# Fitting an antibody Fv to ribosomal protein bS6

The starting design was an antibody Fv lying across the strands and a neighbouring loop of small ribosomal subunit protein bS6 from Chloroflexota. All structures and outcomes here were computed rather than measured, and real binding may differ.

Target sequence: MSKNRIYELTVLIHPQLEEDARKQLVEQITKMVSVGEGADEQIAVTHWGSRSMAYEIKNSREAYYVYFEGPMDGSKIREVERQFTYNDDILRYLFVRKED

Starting design: VH: DVQLQESGPSLVKPSQTLSLTCSVTGDLNTDVVISWIRKFPGNRLEYMGYVYSDDNPYYNPSLKSRISITRDTSKNQYYLDLNSVTTEDTATYYCANITLDYWGQGTLVTVSA VL: DIVLTQSPATLSVTPGNSVSLSCRASQSRGKRLHWYQQKSHESPRLLIKFANYRASGIPSRFSGSGSGTDFTLSINSVETEDFGMYFCQQWSDDIRTFGGGTKLEIK

Predicted complex (target, then binder):
Amino acid sequence: MSKNRIYELTVLIHPQLEEDARKQLVEQITKMVSVGEGADEQIAVTHWGSRSMAYEIKNSREAYYVYFEGPMDGSKIREVERQFTYNDDILRYLFVRKED
Amino acid sequence: DVQLQESGPSLVKPSQTLSLTCSVTGDLNTDVVISWIRKFPGNRLEYMGYVYSDDNPYYNPSLKSRISITRDTSKNQYYLDLNSVTTEDTATYYCANITLDYWGQGTLVTVSA
Amino acid sequence: DIVLTQSPATLSVTPGNSVSLSCRASQSRGKRLHWYQQKSHESPRLLIKFANYRASGIPSRFSGSGSGTDFTLSINSVETEDFGMYFCQQWSDDIRTFGGGTKLEIK
């Protein structure tokens, strides 16, 4: 039952998204990546804030960076990535497993 | 691997500004976010803060009027400034990554007249 | 503000025996509670993340348990190299705090 591993997830959110909508999106992302009961309590979230990007994505040269860390089900990550791709408010995302 | 090393003066007089540098070396393909932490005599640890973007720093509320954390990405250096120090700021100062997975070796700063 | 209270402050043990160190959070953390070891003249070393995930390179004699407000670090068959300080740590968007520590010392 130790199938879940610690992952890092960085999400770049469109800076035009208003603060309340951004908080809702962050909560939705947390639920999508969480595992088990009370799963949103297993994911640590850090708001890094706005930062310029090296190139334009979806008509923006800036993004609001949010960082997530915690236990995630590696078998579900591809579906989560697919859902992120369809979300116009997400400019970019990167999952990294913290172990070899 | 990423390596972190703190540097700066070991002795600072009261009312002065304590200024420290964290130098980051090694595998730099990943954007690294550096935190500052200090350990007081008596073994109490205090998280001091970090900054990733100019517009959203986090500073421990107990320090917010005195602390500044900045970065120079061209040099891979991160800076801690703590203003108006007193003897109660005597501590070993560490830099570490944001998730506290790896730490520098620490530098002792004594605040004394 | 989330306060982490560690007990006992000092724990004396003969090598070979097992111990448990306690960390109590003032508010529920789910499993967002982490453990660090600091030996004399060394930097803190991550032992356990998210209550029970052992960090890379940490011996299996170290394990973590708990959720919510009550968390335990267990060391099975303490070795002489294990003596030192142990800290619990948590973070949230706004708050990152450490417990006061438990000193593990030879009996």

Binder residues carry H: for the heavy chain or L: for the light chain, and target residues have no prefix. Numbering runs sequentially along each chain, without an antibody scheme.

The first two heavy-chain loops met W48 and R51, while CDR-H3 reached Y67, E69 and K98. The light chain covered I6, A44 and P71 and ran along the acidic loop from D40 to I43. Each design was made from the best one so far, called the parent.

## The W48 surface and the light-chain contacts

Design 1 carried H:Y52L + L:W91A. The tyrosine had rested against W48, R51 and Y65 and hydrogen-bonded to R51, while the tryptophan had covered A44. The pair came out far behind in the prediction, with no reliable placement on the target. Shrinking two aromatics at once may have removed too much packing.

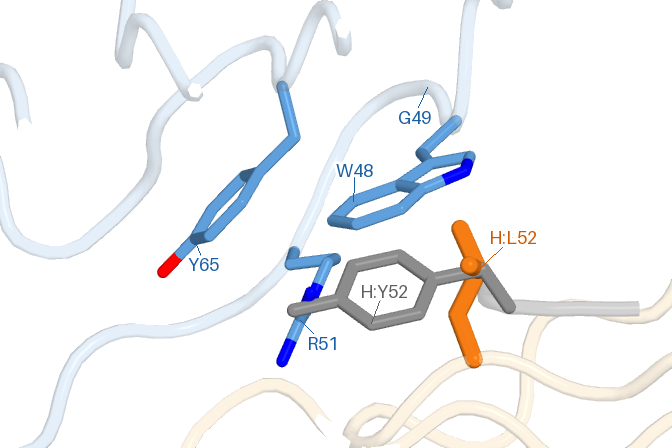
H:Y52L beside W48, R51 and Y65, with the old side chain gray, the new one orange and target residues blue. These views use one predicted model apiece and draw its polar contacts as dashes; the text goes by what most predictions agree on, which may be fewer bonds.

In design 2, H:D31P + L:G30R replaced an aspartate salt-bridged to R51 and a glycine whose backbone hydrogen-bonded to E41. This was predicted to impair binding severely. No dependable pose emerged, though a lost charge pair or restricted backbone freedom could have been responsible.

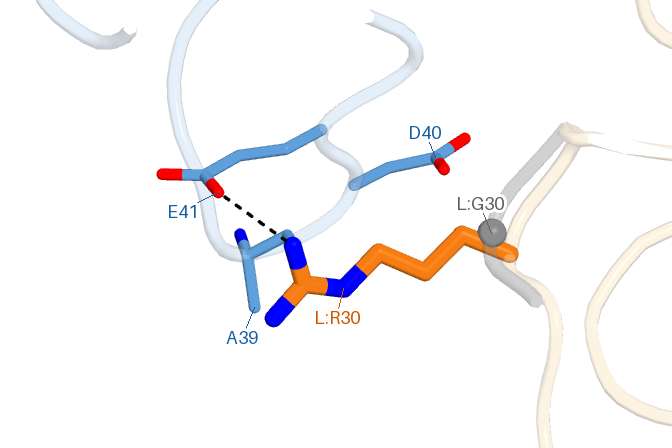
L:G30R next to A39, D40 and E41.

Design 3 combined H:T99N + L:D93S. The threonine had lain against Y67 and E69 and hydrogen-bonded to K98, whereas the aspartate had only grazed V45 and T46. The combination was predicted to be strongly deleterious, leaving the pose uncertain. Asparagine's longer amide may have fitted poorly, but its effect was not isolated.

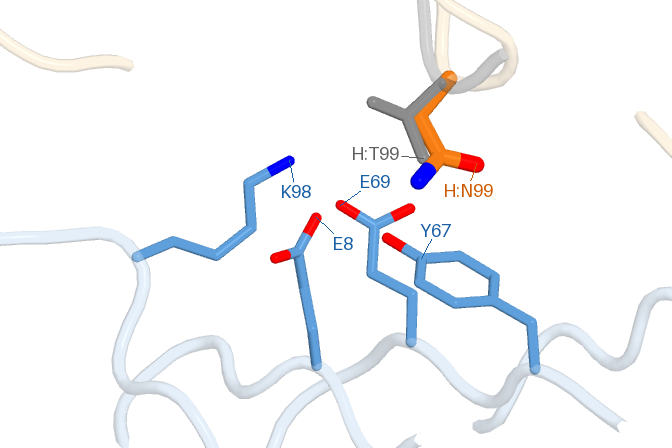
H:T99N overlaid on the parent's pose, among Y67, E69 and K98.

Design 4, H:I98L + L:W91H, changed an isoleucine that brushed W48 and the tryptophan over A44. It came out about level in the prediction, so the parent stayed. H:L98 now packed against W48 and Y67, and L:H91 still met A44, suggesting that a smaller ring could serve there.

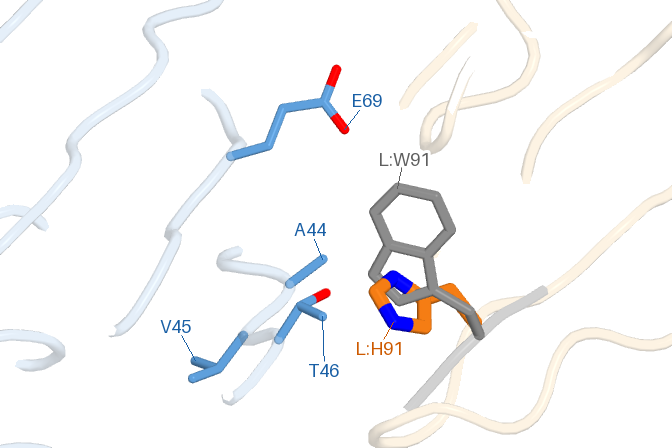
L:W91H near A44, T46 and E69.

With H:Y52L + L:W91N, design 5 again replaced the rings facing W48, R51 and Y65 on one side and A44 on the other. It fell far behind in the prediction and could not be placed reliably. An amide at L:91 apparently served no better than alanine alongside this leucine.

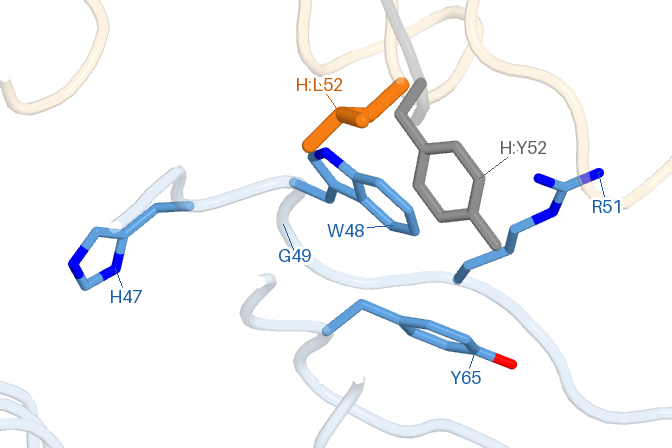
H:Y52L overlaid on the parent's pose, near W48, R51 and Y65.

Design 6 made H:V33T + H:D101E. The valine had contacted W48, and the aspartate had paired with K98 while lying close to the acidic E8 and E69. Predicted binding was greatly impaired, with no trustworthy pose. A hydroxyl in a nonpolar contact, or a longer acid among like charges, might explain it.

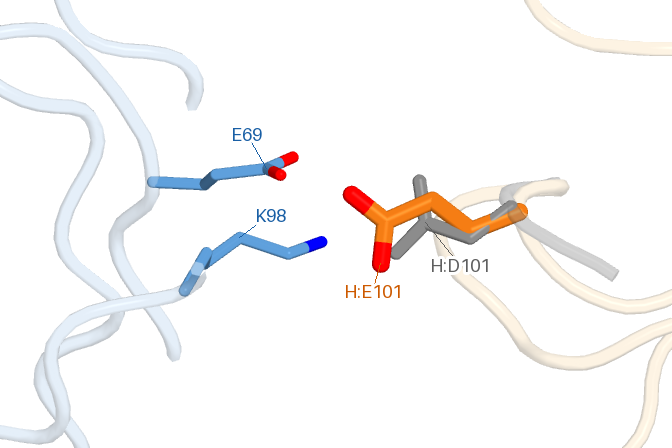
H:D101E set on the parent's pose, with E69 and K98.

In design 7, H:Y50F + H:N56Q altered residues that skimmed T46 to W48 and W48 to G49, respectively. The pair was predicted to be neutral and was not kept. H:F50 settled against T46 and W48, while H:Q56 stayed peripheral. Losing the H:T99 bond to K98 and the L:F50 contact with Q42 may have offset the added packing.

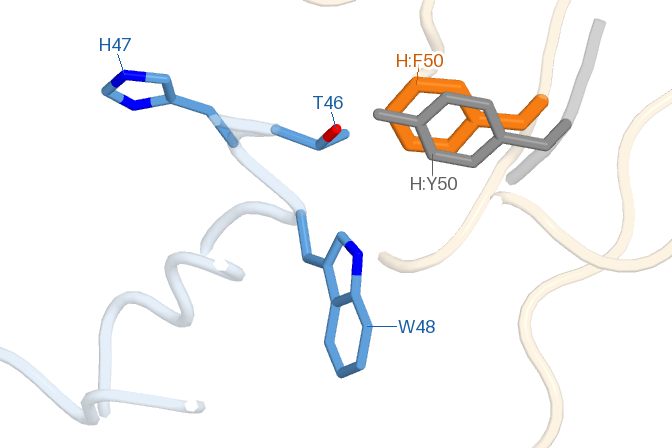
H:Y50F beside T46, H47 and W48.

Design 8, H:Y52F + L:Y53M, changed the tyrosine bonded to R51 and another lying on I6 and P71. It was predicted to be highly deleterious, and its placement was unresolved. Flexible methionine may have been a poor substitute for a ring against proline, although the missing heavy-chain hydroxyl could also have mattered.

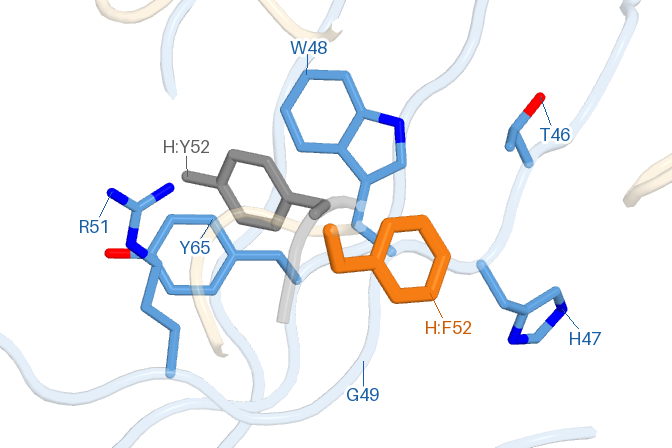
H:Y52F set on the parent's pose, near W48, R51 and Y65.

## CDR-H3 and its neighbours

Design 9 introduced H:I98F + H:T99S, at the isoleucine just reaching W48 and the threonine contacting Y67, E69 and K98. It came out ahead in the prediction and became the parent. H:F98 spread across T46, W48 and Y67, while H:S99 gave up packing but kept the K98 hydrogen bond. Elsewhere, L:W91 reached Y67, and the backbones of L:K31 and L:D93 bonded to E41 and T46, respectively. The larger ring plausibly filled space beside the target's aromatics, though neither mutation was tested alone.

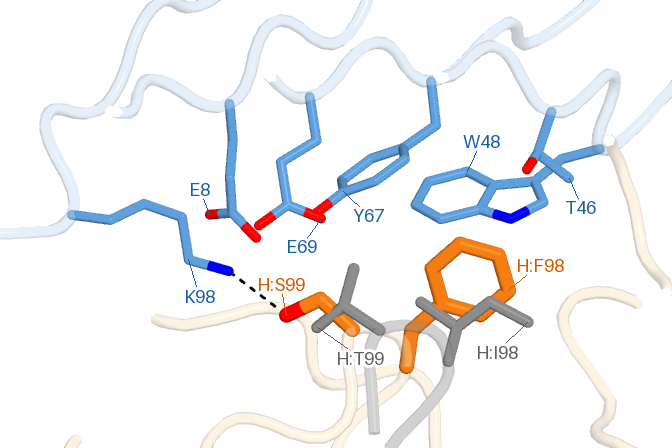
H:I98F + H:T99S with T46, W48, Y67, E69 and K98.

Design 10 tried H:Y50Q + L:R32Y. In this parent, H:Y50 leaned on W48, and L:R32 lay along E41 to A44, bonding to the E41 backbone. The prediction put it far behind, without a credible pose. A rigid, neutral ring probably suited the acidic loop less than a flexible cation, and glutamine may have covered W48 poorly.

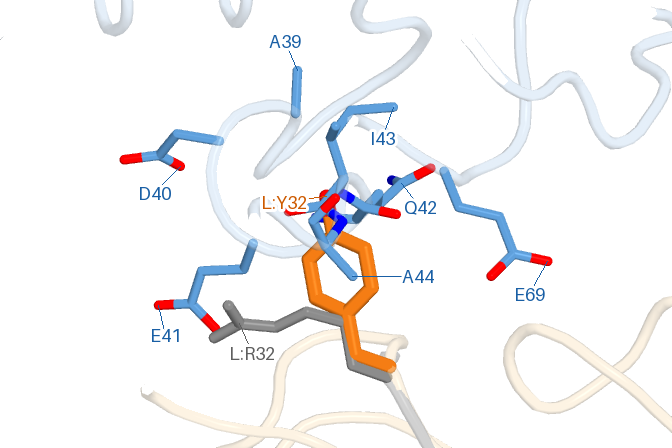
L:R32Y overlaid on the parent's pose, along A39 to A44.

Design 11, H:Y52W + H:F98L, exchanged the ring on W48, R51 and Y65 and the ring on T46, W48 and Y67. This was predicted to impair binding. H:W52 kept the same partners, but H:L98 no longer reached T46, and L:D93 lost hydrogen bonds to T46 and H47. That fitted a preference for phenylalanine at H:98, without excluding a cost from tryptophan's bulk.

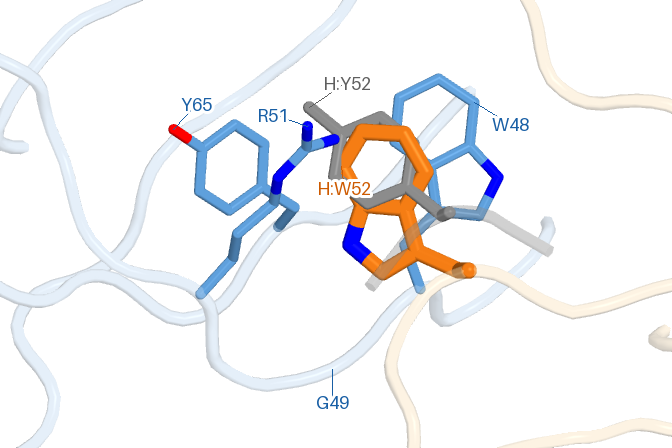
H:Y52W against W48, R51 and Y65.

## CDR-H2 and the acidic loop

In design 12, H:N56V + L:R29I changed two marginal contacts, the asparagine near W48 to S50 and the arginine near E41. The pair was predicted to be beneficial and was carried forward. H:V56 made no lasting contact, and L:I29 only grazed E41. However, L:K31 gained a salt bridge to D40, L:R32 bonded to the I43 backbone, and the L:F50 backbone bonded to Q42, while L:D93 lost its bonds to T46 and H47. The benefit seemed indirect, perhaps from a resettling of the light-chain loops.

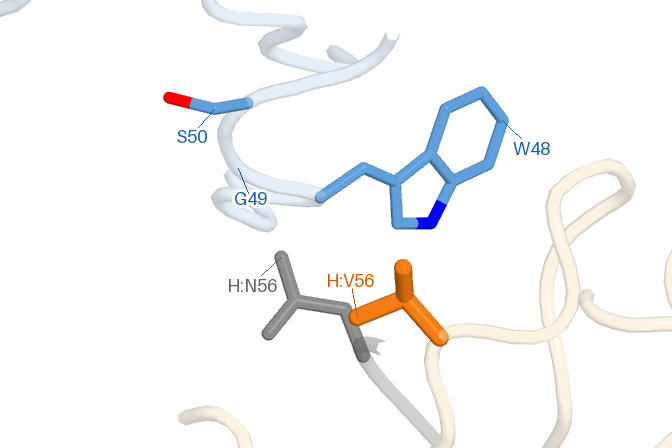
H:N56V near W48, G49 and S50.

Design 13 carried H:D54T + L:F50T. The aspartate had no stable partner, whereas the phenylalanine spanned I6, Q42, A44 and E69 to P71. A large impairment of binding was predicted, and the pose became unreliable. Threonine was probably too small to cover this broad patch.

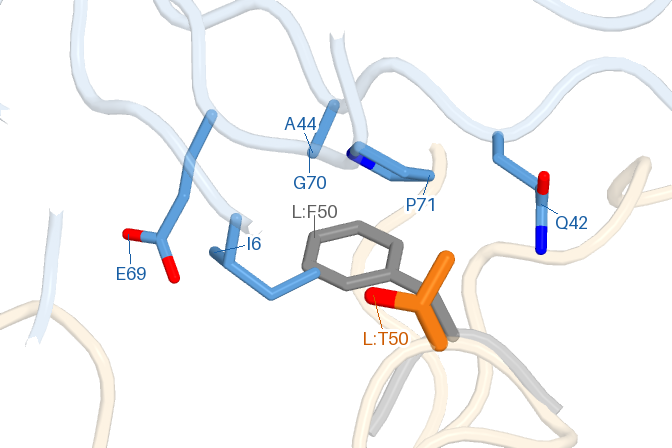
L:F50T set on the parent's pose, among I6, Q42, A44 and P71.

Design 14, L:K31E + L:Y53R, replaced the lysine paired with D40 and the tyrosine resting on N4, I6 and P71. It came out far behind in the prediction, with no settled placement. Glutamate may have been repelled by D40 and E41, while arginine would have brought charge to a largely nonpolar spot.

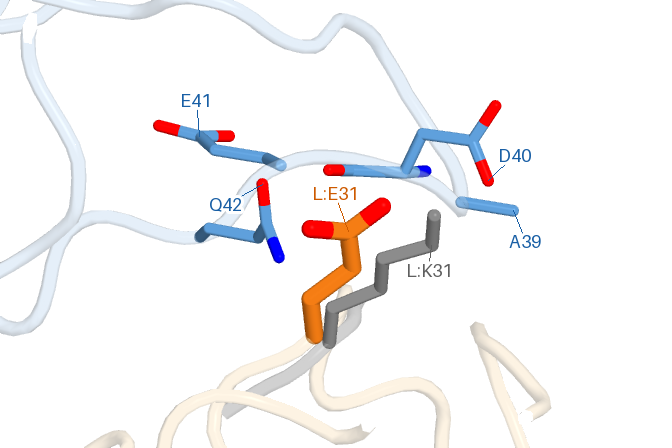
L:K31E overlaid on the parent's pose, beside D40, E41 and Q42.

Design 15 combined H:Y52L + H:Y58V. The first tyrosine had packed against W48, R51 and Y65, and the second had no persistent target contact. The mutations were predicted to improve binding, giving a new parent. H:L52 kept W48 and R51 but lost Y65, H:V58 stayed clear, and L:K31 lost its D40 salt bridge, so the contacts did not explain the gain. The same leucine had appeared in designs 1 and 5, suggesting that those losses depended on the L:W91 mutations or the earlier background.

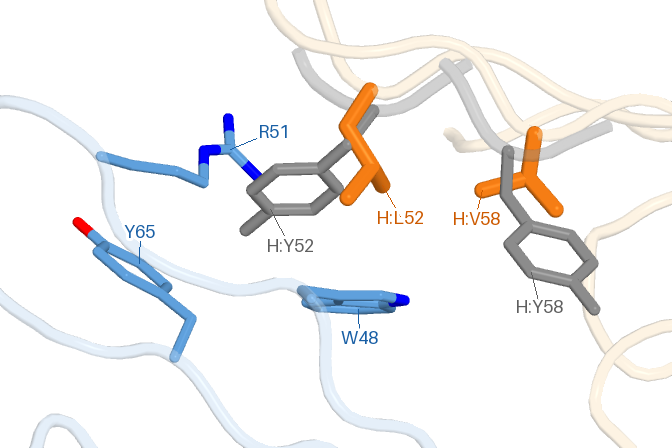
H:Y52L + H:Y58V with W48, R51 and Y65.

## Around Q42 and A44

Design 16 made L:N52T + L:W91A. The asparagine had hydrogen-bonded to Q42, and the tryptophan by now covered A44, Y67 and E69. The pair was predicted to be deleterious. L:T52 lost steady contact, L:A91 scarcely reached A44, and H:S99 lost the parent's hydrogen bonds to Y67 and E69. The tryptophan may therefore have supported CDR-H3 as well as covering the target.

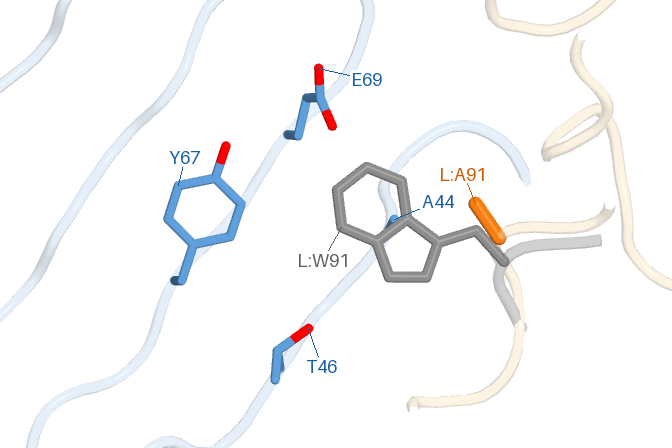
L:W91A near A44, Y67 and E69.

In design 17, H:S53D + L:F50G replaced a serine bonded to R51 and the phenylalanine spanning I6, Q42, A44 and E69 to P71. It landed far behind in the prediction, lacking a dependable pose. As in design 13, removing this ring was the likeliest cause, though again it was not the only change.

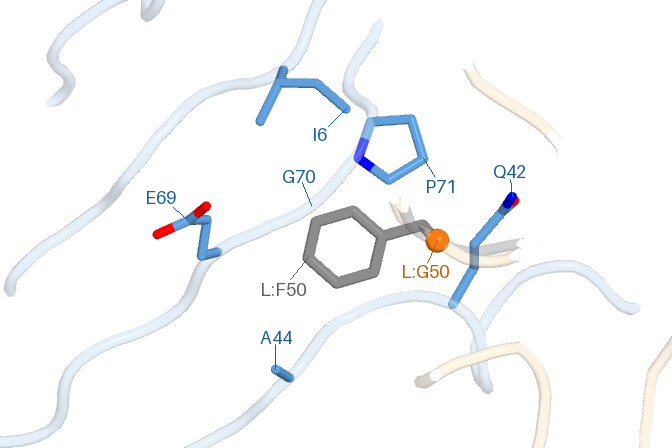
L:F50G set on the parent's pose, with I6, Q42, A44 and P71.

Design 18, H:D55G + L:R32K, changed an aspartate with no regular partner and the arginine bonded to the E41 and I43 backbones. The result was predicted to be neutral, and the parent was retained. L:K32 formed a salt bridge with E41 and lay along Q42 to A44, so another long cation seemed able to hold the loop in a different way.

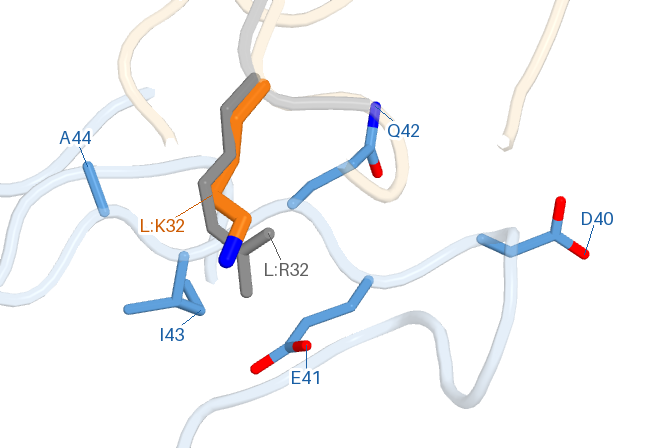
L:R32K along D40 to A44.

## The whole interface

Design 15 was the best overall, far ahead of the start in the prediction and with a confidently modelled interface. It carried H:Y52L + H:N56V + H:Y58V + H:I98F + H:T99S + L:R29I.

Its sequence: VH: DVQLQESGPSLVKPSQTLSLTCSVTGDLNTDVVISWIRKFPGNRLEYMGYVLSDDVPVYNPSLKSRISITRDTSKNQYYLDLNSVTTEDTATYYCANFSLDYWGQGTLVTVSA VL: DIVLTQSPATLSVTPGNSVSLSCRASQSIGKRLHWYQQKSHESPRLLIKFANYRASGIPSRFSGSGSGTDFTLSINSVETEDFGMYFCQQWSDDIRTFGGGTKLEIK

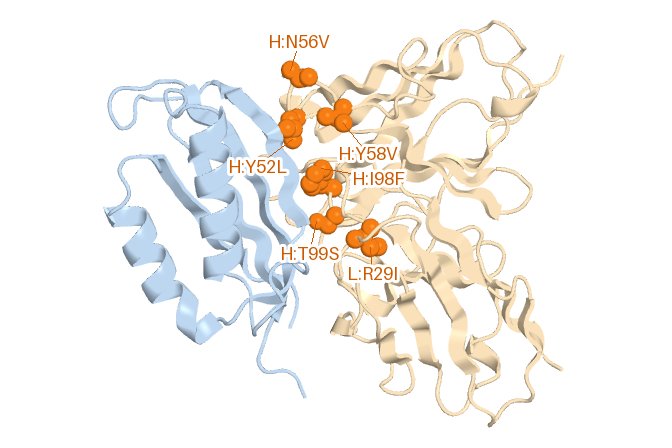
The final complex, with the target pale blue, the binder pale orange and side chains that differ from the start as orange spheres.

Because mutations came in pairs, preferences at single positions remained inferences. The predictions favored aromatic cover over the target's strands: H:F98 on T46, W48 and Y67, L:F50 and L:Y53 around I6 and P71, and a ring at L:91 over A44. Beside W48, they accepted tyrosine or phenylalanine at H:50, and leucine sufficed at H:52 with L:W91 in place.

Among polar contacts, they favored a small hydroxyl side chain at H:99 facing Y67, E69 and K98, aspartate at H:101 for K98, and long, positive side chains at L:31 and L:32 along the acidic loop. They disfavored designs that stripped the light-chain rings, lengthened H:99 or H:101, or put an acid at L:31 or a neutral ring at L:32.